# A nanobody against the YhcF regulator

We start with a 124-residue nanobody, modelled against a patch of helices and loops on YhcF, a GntR-family DNA-binding transcriptional regulator from Burkholderiaceae.

Here is the starting design: EVQLVESGGGLVQPGGSLRLSCAASGFTFDDHAMSWVRQAPGKGLEWVAVISGGIGYIDYVDSVKGRFTISRDNAKKSLYLQMNSLRAEDTAVYYCARRIRGYYRSVSDDNIVRGQGTLVTVSS

And here is the target: MVPLAIADQMEEAIRDGRLCTGDRLPTQRALADDLGFHLNTINAAFREAARRGLIESRTRRGSVVSATP

Predicted starting complex, target first:
């Protein structure tokens, strides 16, 4: 599933040091537009990443990396 | 103005390797997903790979998975494609591309900005 694949790649990026704790992610809408995904797909991916403890969602600004490599 | 300049193409034997580079200017490179697209002789554009700007999301067309690696260096505003285990069917002009609209796998001149391309020829 595409949302799981996106979450898996976020996790890999954190493990590889390409995303670091405290890094701001693009907004969900910006990422959906940039890749041409439906917003619901990106929302599902971000919810899964949050469930894994990789990111924290904020109400208006999107999400930040919360996991420690 | 958006400028994309590809380099690194050439003639290689099957099984060989090449590394393509793309120098980008005229836009906020760091914030945009970047793609490689290719056009084999007499064929239409084919999407090859994408790398997102923010989260590092990467995807490849099935025919190159395990052989090609897309990467970017945001400090240098550069996009790369490492091509290993090259095959004759990889022969094409390779373009660095920024998507304008639509799904990243669906490429046409109407939905991307691309450079002049760099020719890769894989021949015995």
């Amino acid at each position: 599933m595409v949302p799981l694949a996106i979450a898996d790649q976020m996790e890999e990026a954190i493990r590889d040091g390409r995303l670091c704790t405290g890094d701001r992610l693009p907004t969900q809408r910006a990422l959906a537009d940039d890749l041409g995904f439906h917003l619901n797909t990106i929302n599902a991916a971000f919810r899964e990443a949050a469930r894994r403890g990789l990111i924290e969602s904020r109400t208006r600004r999107g999400s930040v990396v919360s996991a420690t490599p | 103005e958006v400028q994309l300049v590809e380099s690194g193409g050439g003639l290689v034997q099957p099984g060989g390797s090449l590394r393509l580079s793309c120098a980008a200017s005229g836009f906020t490179f760091d914030d945009h997903a970047m793609s490689w697209v290719r056009q084999a002789p007499g064929k239409g554009l084919e999407w090859v790979a994408v790398i997102s700007g923010g989260i590092g999301y990467i995807d490849y067309v099935d025919s190159v998975k395990g052989r090609f690696t897309i990467s970017r260096d945001n400090a240098k505003k550069s996009l790369y494609l490492q091509m290993n285990s090259l095959r004759a069917e990889d022969t094409a002009v390779y373009y660095c591309a920024r998507r304008i609209r639509g799904y990243y796998r669906s490429v046409s001149d109407d939905n991307i900005v691309r450079g002049q391309g760099t020719l890769v020829t894989v021949s015995s």

Residues are numbered sequentially along each chain, without antibody numbering. In the binder's CDR1, A33 sat against target D34. In CDR2, S52 touched target L35, I55 met target M10 and L31, and Y57 lay across target I6, Q9, L35 and F37. From CDR3, R99, Y103 and Y104 covered the target's stretch from D33 to F37. All structures and binding effects here are model predictions, so experiments might show otherwise.

Each mutant was built from, and compared with, the best design so far, which I'll call the template.

## CDR2 and the target's first helix

The G53P+G56A+Y57S mutation severely compromised predicted affinity. In the template, G53 had grazed target D34, G56 had grazed target Q9 and R18, and Y57 had covered a largely hydrophobic patch. The mutant could not be placed reliably, so I can only suggest that it suffered from restricting a flexible loop, removing the ring, or both.

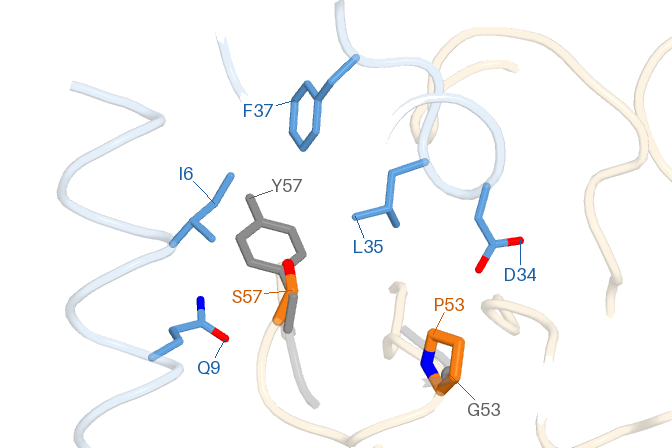
Binder edits Y57S and G53P are overlaid on the template's pose, with old side chains gray, new ones orange, and target I6, Q9, D34, L35 and F37 blue. The close-ups each come from a single predicted structure, whose polar contacts are dashed; the discussion ignores those that don't recur across predictions.

The Y57A change, made alone, seemed to hurt modelled binding. Alanine still touched target Q9 but no longer reached I6, L35 or F37. Binder I55 picked up target L19, apparently too little compensation for losing an aromatic ring that shielded those greasy side chains from water.

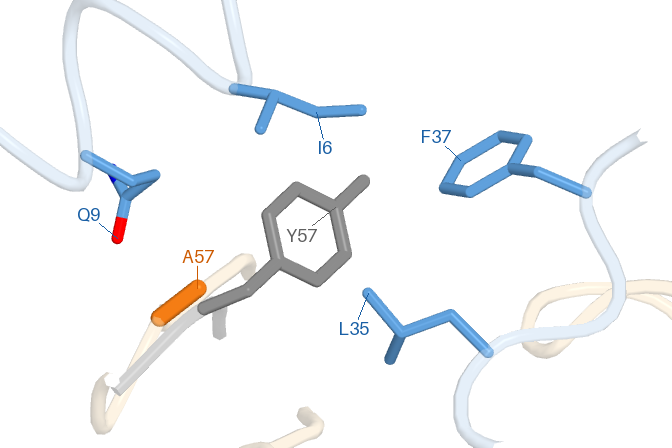
Binder edit Y57A is shown with target I6, Q9, L35 and F37.

## Around target D34 and P26

The A33S+S52N substitution enhanced predicted affinity. Binder S33 kept alanine's backbone hydrogen bond to target D34 and added bonds to that residue's side chain and backbone. Binder N52 also bonded to D34, while staying against target L35. Compact hydrogen-bond donors suit an aspartate, which probably explains the gain, though I can't divide the credit. This mutant, in which binder G56 also gained a backbone bond to target R18, became the template.

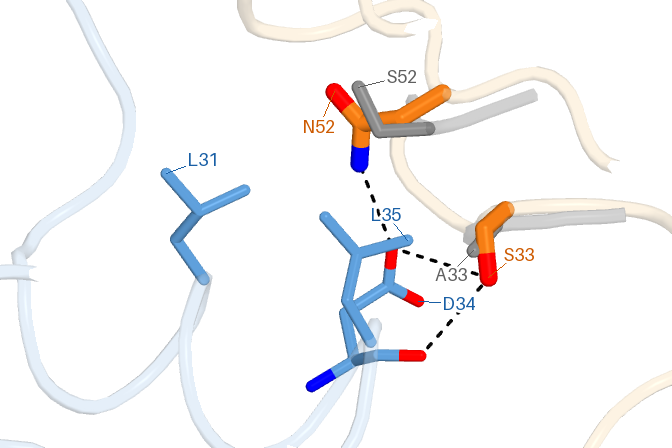
Binder edits A33S and S52N appear beside target L31, D34 and L35.

The D31Y+S33Q+D110G variant's computed affinity decreased. Binder Y31 only brushed target D34, as the aspartate had, and position 110 made no lasting contact either way. Binder Q33 kept the backbone bond to D34 but lost those made by the serine hydroxyl, making it the likeliest culprit.

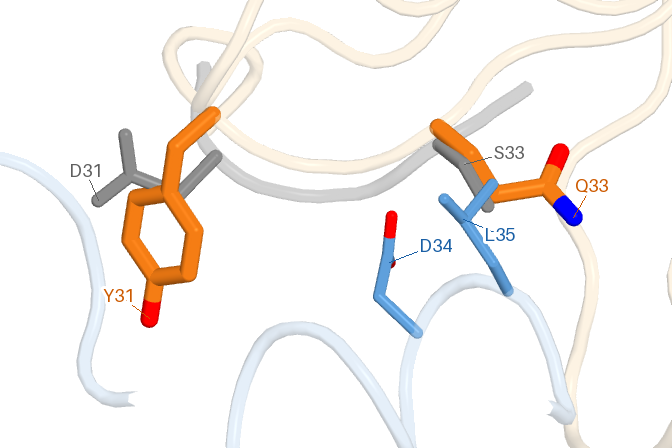
Binder edits S33Q and D31Y are drawn with target D34 and L35.

G54R+I55V left the binder's predicted hold much looser than the template's. The new arginine rested on target P26, while the shorter valine kept target P26 and L31 but fell short of M10. Binder S33 also lost its bond to the backbone of target D34, and N52 came away from target L35, suggesting that the disturbance spread beyond the edited positions.

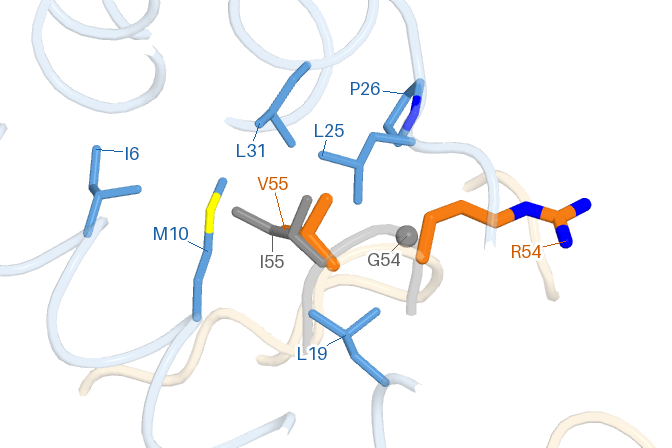
Binder edits I55V and G54R are shown among target I6, M10, L19, L25, P26 and L31.

The S33Q+N52H mutation compromised modelled affinity. Histidine preserved a hydrogen bond to target D34 and lay against L31, D34 and L35. Glutamine touched target D34 and L35, but again gave up serine's side-chain bonds. Extra packing, it appears, was a poor exchange for well-placed polar contacts.

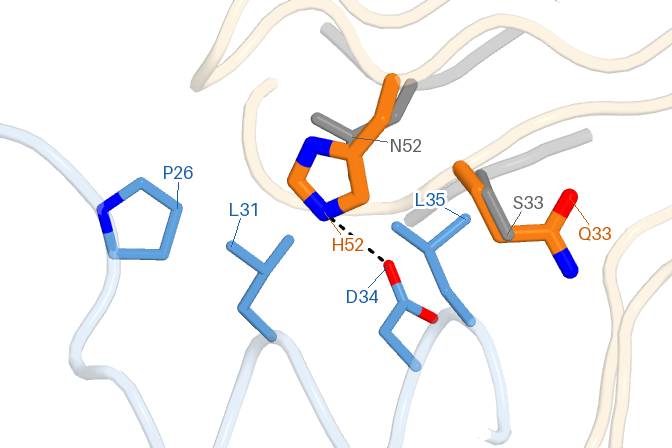
Binder edits N52H and S33Q appear with target P26, L31, D34 and L35.

The S33H+I55L+Y104V change seemed to hurt predicted binding badly. It altered every binding loop, replacing the serine bonded to target D34, the isoleucine against target M10, P26 and L31, and the tyrosine on target L35 and F37. No dependable pose emerged, and the blame can't be assigned to any one edit.

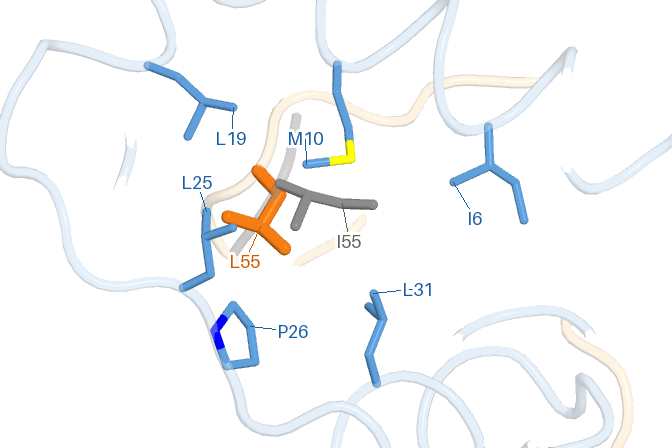
Binder edit I55L is overlaid on the template's pose near target I6, M10, L19, L25, P26 and L31.

The S33N substitution sharply reduced expected affinity. Serine had been closely hydrogen-bonded to target D34, whereas this mutant had no convincing placement. Here we can blame a single edit. Asparagine can donate hydrogen bonds too, so I infer that this site depends on fit and geometry as well as polarity.

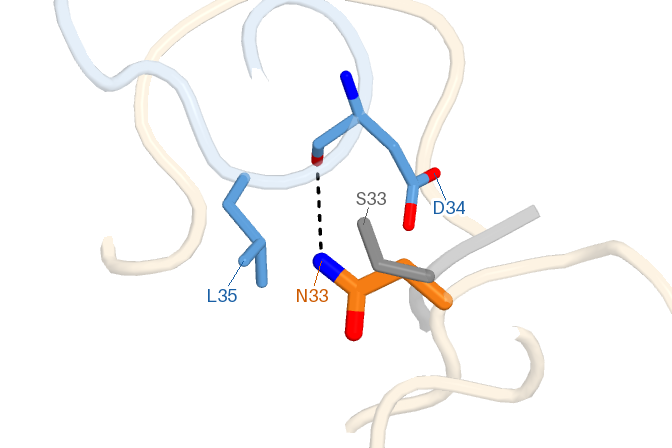
Binder edit S33N is shown beside target D34 and L35.

The G53S variant's predicted affinity increased. Glycine had made no steady contact, and serine only grazed target L19, so the contacts don't explain the gain. Serine is less flexible than glycine and may have steadied CDR2. The edit was carried forward in the template.

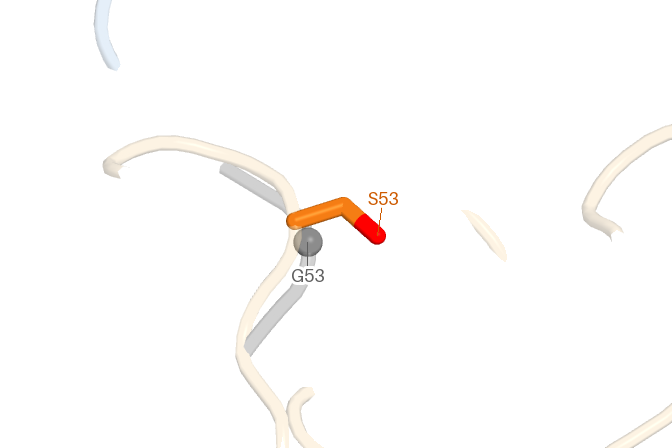
Binder edit G53S is shown with no target residue close enough to draw.

S53Q+Y103S left the modelled hold far looser. Binder S53 had made only glancing contact with target L19, while Y103 had rested on target F37. With no trustworthy pose for the mutant, crowding in CDR2 and the loss of an aromatic partner for F37 both remain possible causes.

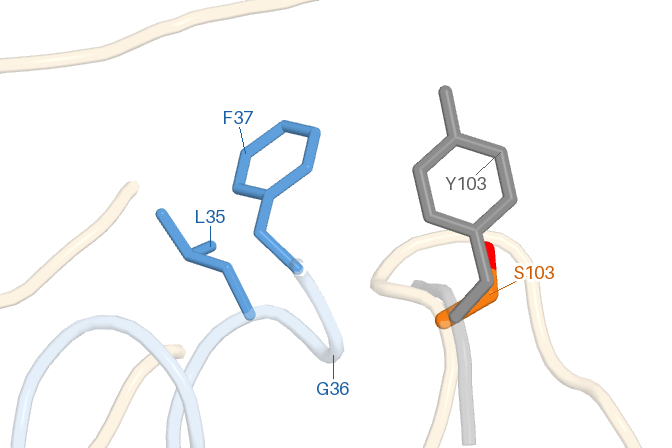
Binder edit Y103S is overlaid on the template's pose beside target L35, G36 and F37.

The F29D+D31W+H32K mutation boosted computed affinity. Binder D31 and H32 had merely skimmed target D34. Now W31 spread over target P26, A30, L31 and D34, and K32 settled against D34, while binder position 29 still made no steady contact. A broad ring suits that partly hydrophobic surface, and swapping an acid out and a lysine in plausibly suits the neighbouring aspartate, though no edit was tested alone. Binder S33 lost its bond to the backbone of D34, yet this became the template.

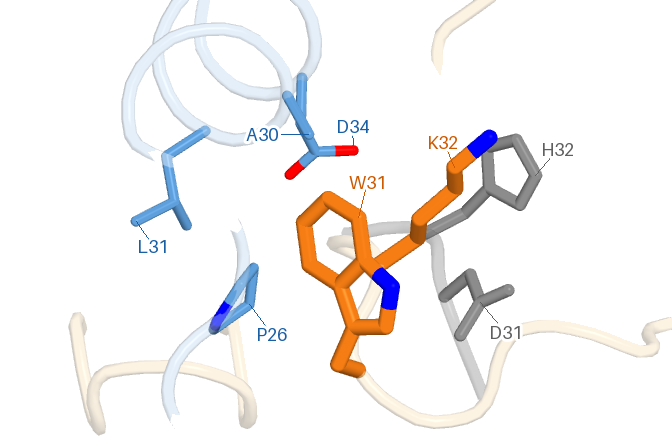
Binder edits D31W and H32K are drawn with target P26, A30, L31 and D34.

## CDR3 and CDR2 around target L35

The R99V change seemed to do essentially nothing to predicted binding, and the template stayed. Arginine had hydrogen-bonded to the backbone of target D33 and D34 and leaned on D34 and L35, whereas valine scarcely reached D34. Perhaps those contacts only just repaid the cost of ordering a long, charged side chain and stripping away its water.

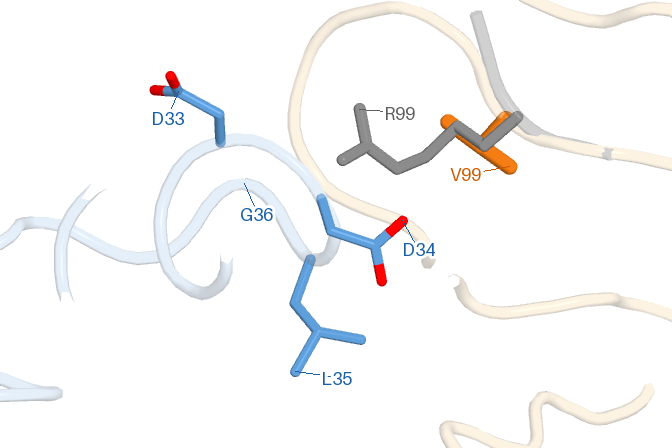
Binder edit R99V appears with target D33, D34, L35 and G36.

The G54W+Y104W substitution greatly reduced modelled affinity. Binder W54 pressed on target P26, which glycine had only brushed. Binder W104 still covered target L35 and F37, but bonded to the L35 backbone through its side chain instead of its main chain. Meanwhile, binder I55 lost target F46, and R99 lost target L35. As with arginine earlier, bulk at position 54 may have displaced its neighbours, although neither edit came alone.

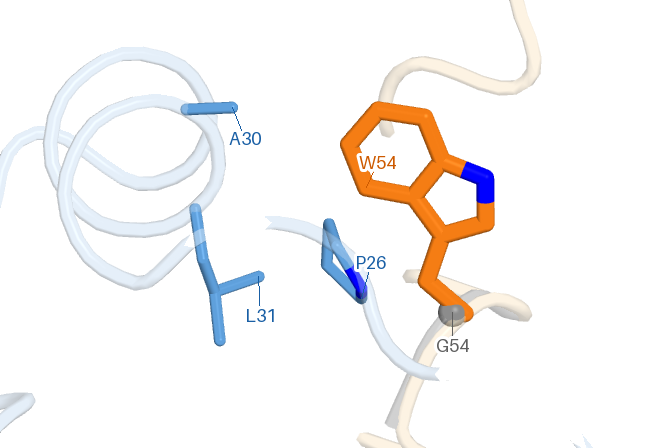
Binder edit G54W is shown beside target P26, A30 and L31.

The Y57K+Y103V+Y104R variant's expected affinity decreased. Lysine lay along target Q9, L35 and F37 but missed I6. Valine lost target F37, and arginine only skimmed target L35 to F37, without tyrosine's backbone bond. Elsewhere, binder N52 and I58 gained contacts while K32 and R99 lost some. My reading is that the rings covered this hydrophobic surface better than their replacements.

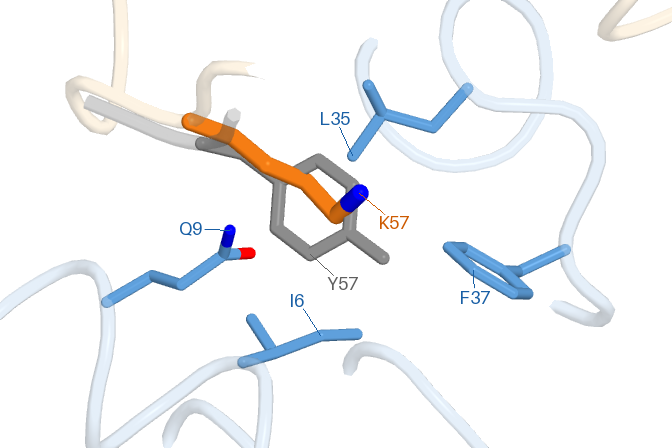
Binder edit Y57K is drawn with target I6, Q9, L35 and F37.

R99L left the predicted hold about as it was, so the template kept its arginine. Leucine touched target L35 without the hydrogen bonds to the D33 and D34 backbone, and binder N52 regained contact with L35. Together with valine, this suggests that arginine's bonds added little net benefit.

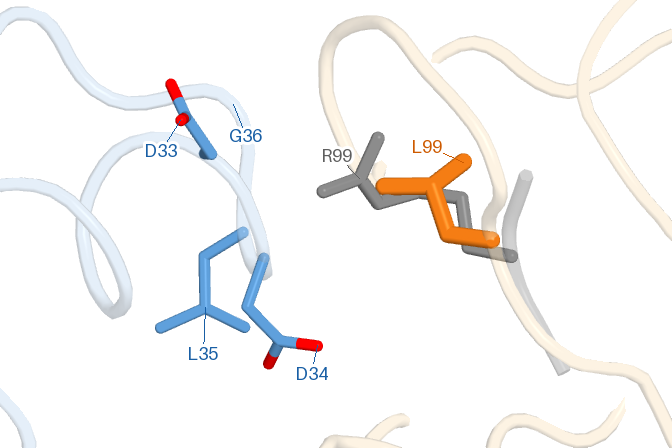
Binder edit R99L appears beside target D33, D34, L35 and G36.

## Across the face, from target D34 to Q9

The W31D+N52P+Y103S mutation heavily compromised computed affinity. It removed the ring over target P26 and A30, a hydrogen-bond donor to target D34, and the ring on target F37. It also returned an acid to the neighbourhood of D34. Any of these could have mattered, but the mutant's position was too uncertain to read new contacts.

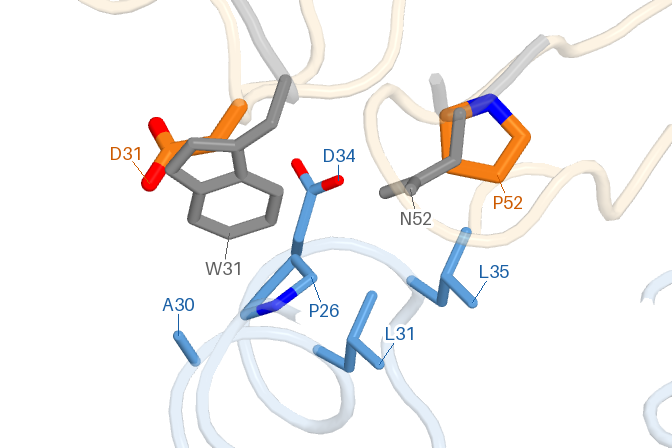
Binder edits W31D and N52P are shown with target P26, A30, L31, D34 and L35.

The S33M+G56N change seemed to hurt modelled binding severely. In the template, S33 had bonded to target D34, and the backbone of G56 to target R18. The mutant found no reliable placement. Methionine's bulk fits the earlier trouble at position 33, though losing a glycine may also have strained CDR2.

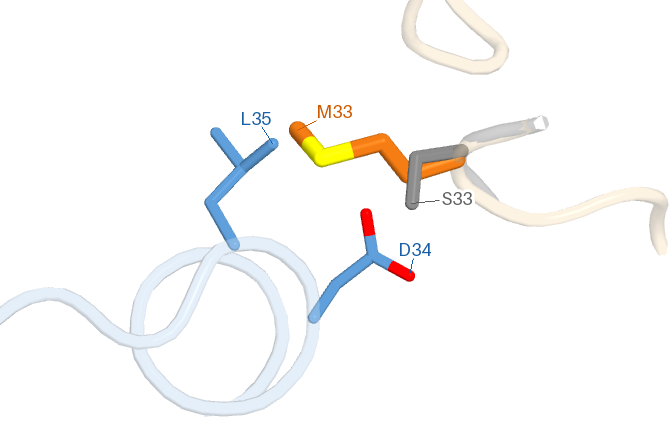
Binder edit S33M is overlaid on the template's pose near target D34 and L35.

The Y57R+D59E+Y104N substitution greatly reduced predicted affinity. Arginine kept target Q9 but lost I6 and L35, and E59, at a position previously out of contact, only grazed Q9. Asparagine moved its backbone bond from target L35 to G36 and no longer covered L35 or F37. Although binder N52 and I58 gained contacts, W31 lost target L31 and I55 lost target F46. Reduced hydrophobic packing is again a plausible cause.

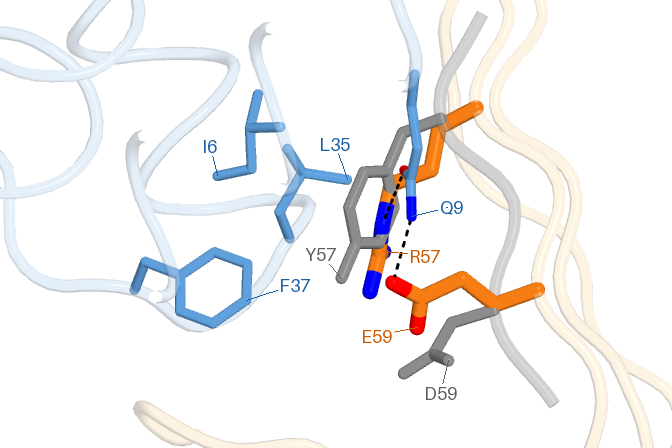
Binder edits Y57R and D59E are drawn with target I6, Q9, L35 and F37.

## The whole interface

The best design combined A33S+S52N, G53S and F29D+D31W+H32K. It was predicted to bind far better than the start, with a confidently modelled interface.

Here is its sequence: EVQLVESGGGLVQPGGSLRLSCAASGFTDDWKSMSWVRQAPGKGLEWVAVINSGIGYIDYVDSVKGRFTISRDNAKKSLYLQMNSLRAEDTAVYYCARRIRGYYRSVSDDNIVRGQGTLVTVSS

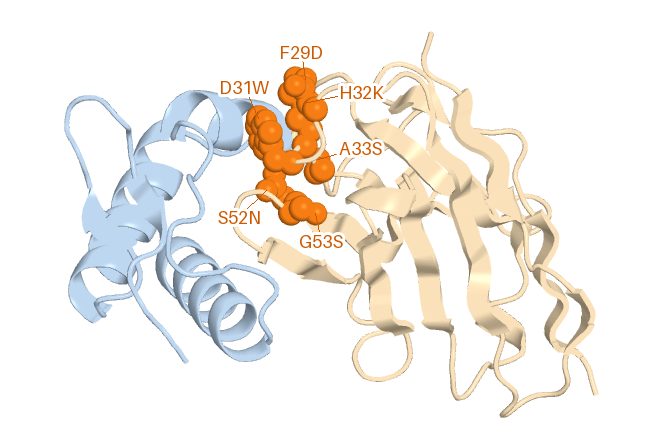
The final complex is shown with the target pale blue, the binder pale orange, and side chains that differ from the start as orange spheres.

So what does this target want? The predictions favored compact hydrogen-bond donors, S33 and N52, around target D34, with K32 alongside. Around that polar centre they favored hydrophobic cover: W31 over target P26, A30 and L31; I55 against target M10, L31 and F46; Y57 across target I6, Q9 and L35; and Y103 and Y104 at target F37. Among those hydrophobic residues, only Y57 was tested alone. The backbones of binder G56, I58 and Y104 added bonds to target R18, Q9 and L35, respectively. Serine was preferred to glycine at binder position 53, while position 99 accepted arginine, valine or leucine.

The predictions argued against side chains larger than serine at binder position 33 and against losing the ring at 57. With less certainty, because those edits came in groups, they also disfavored bulk at 54, proline in CDR2, and small or charged replacements for the CDR3 tyrosines.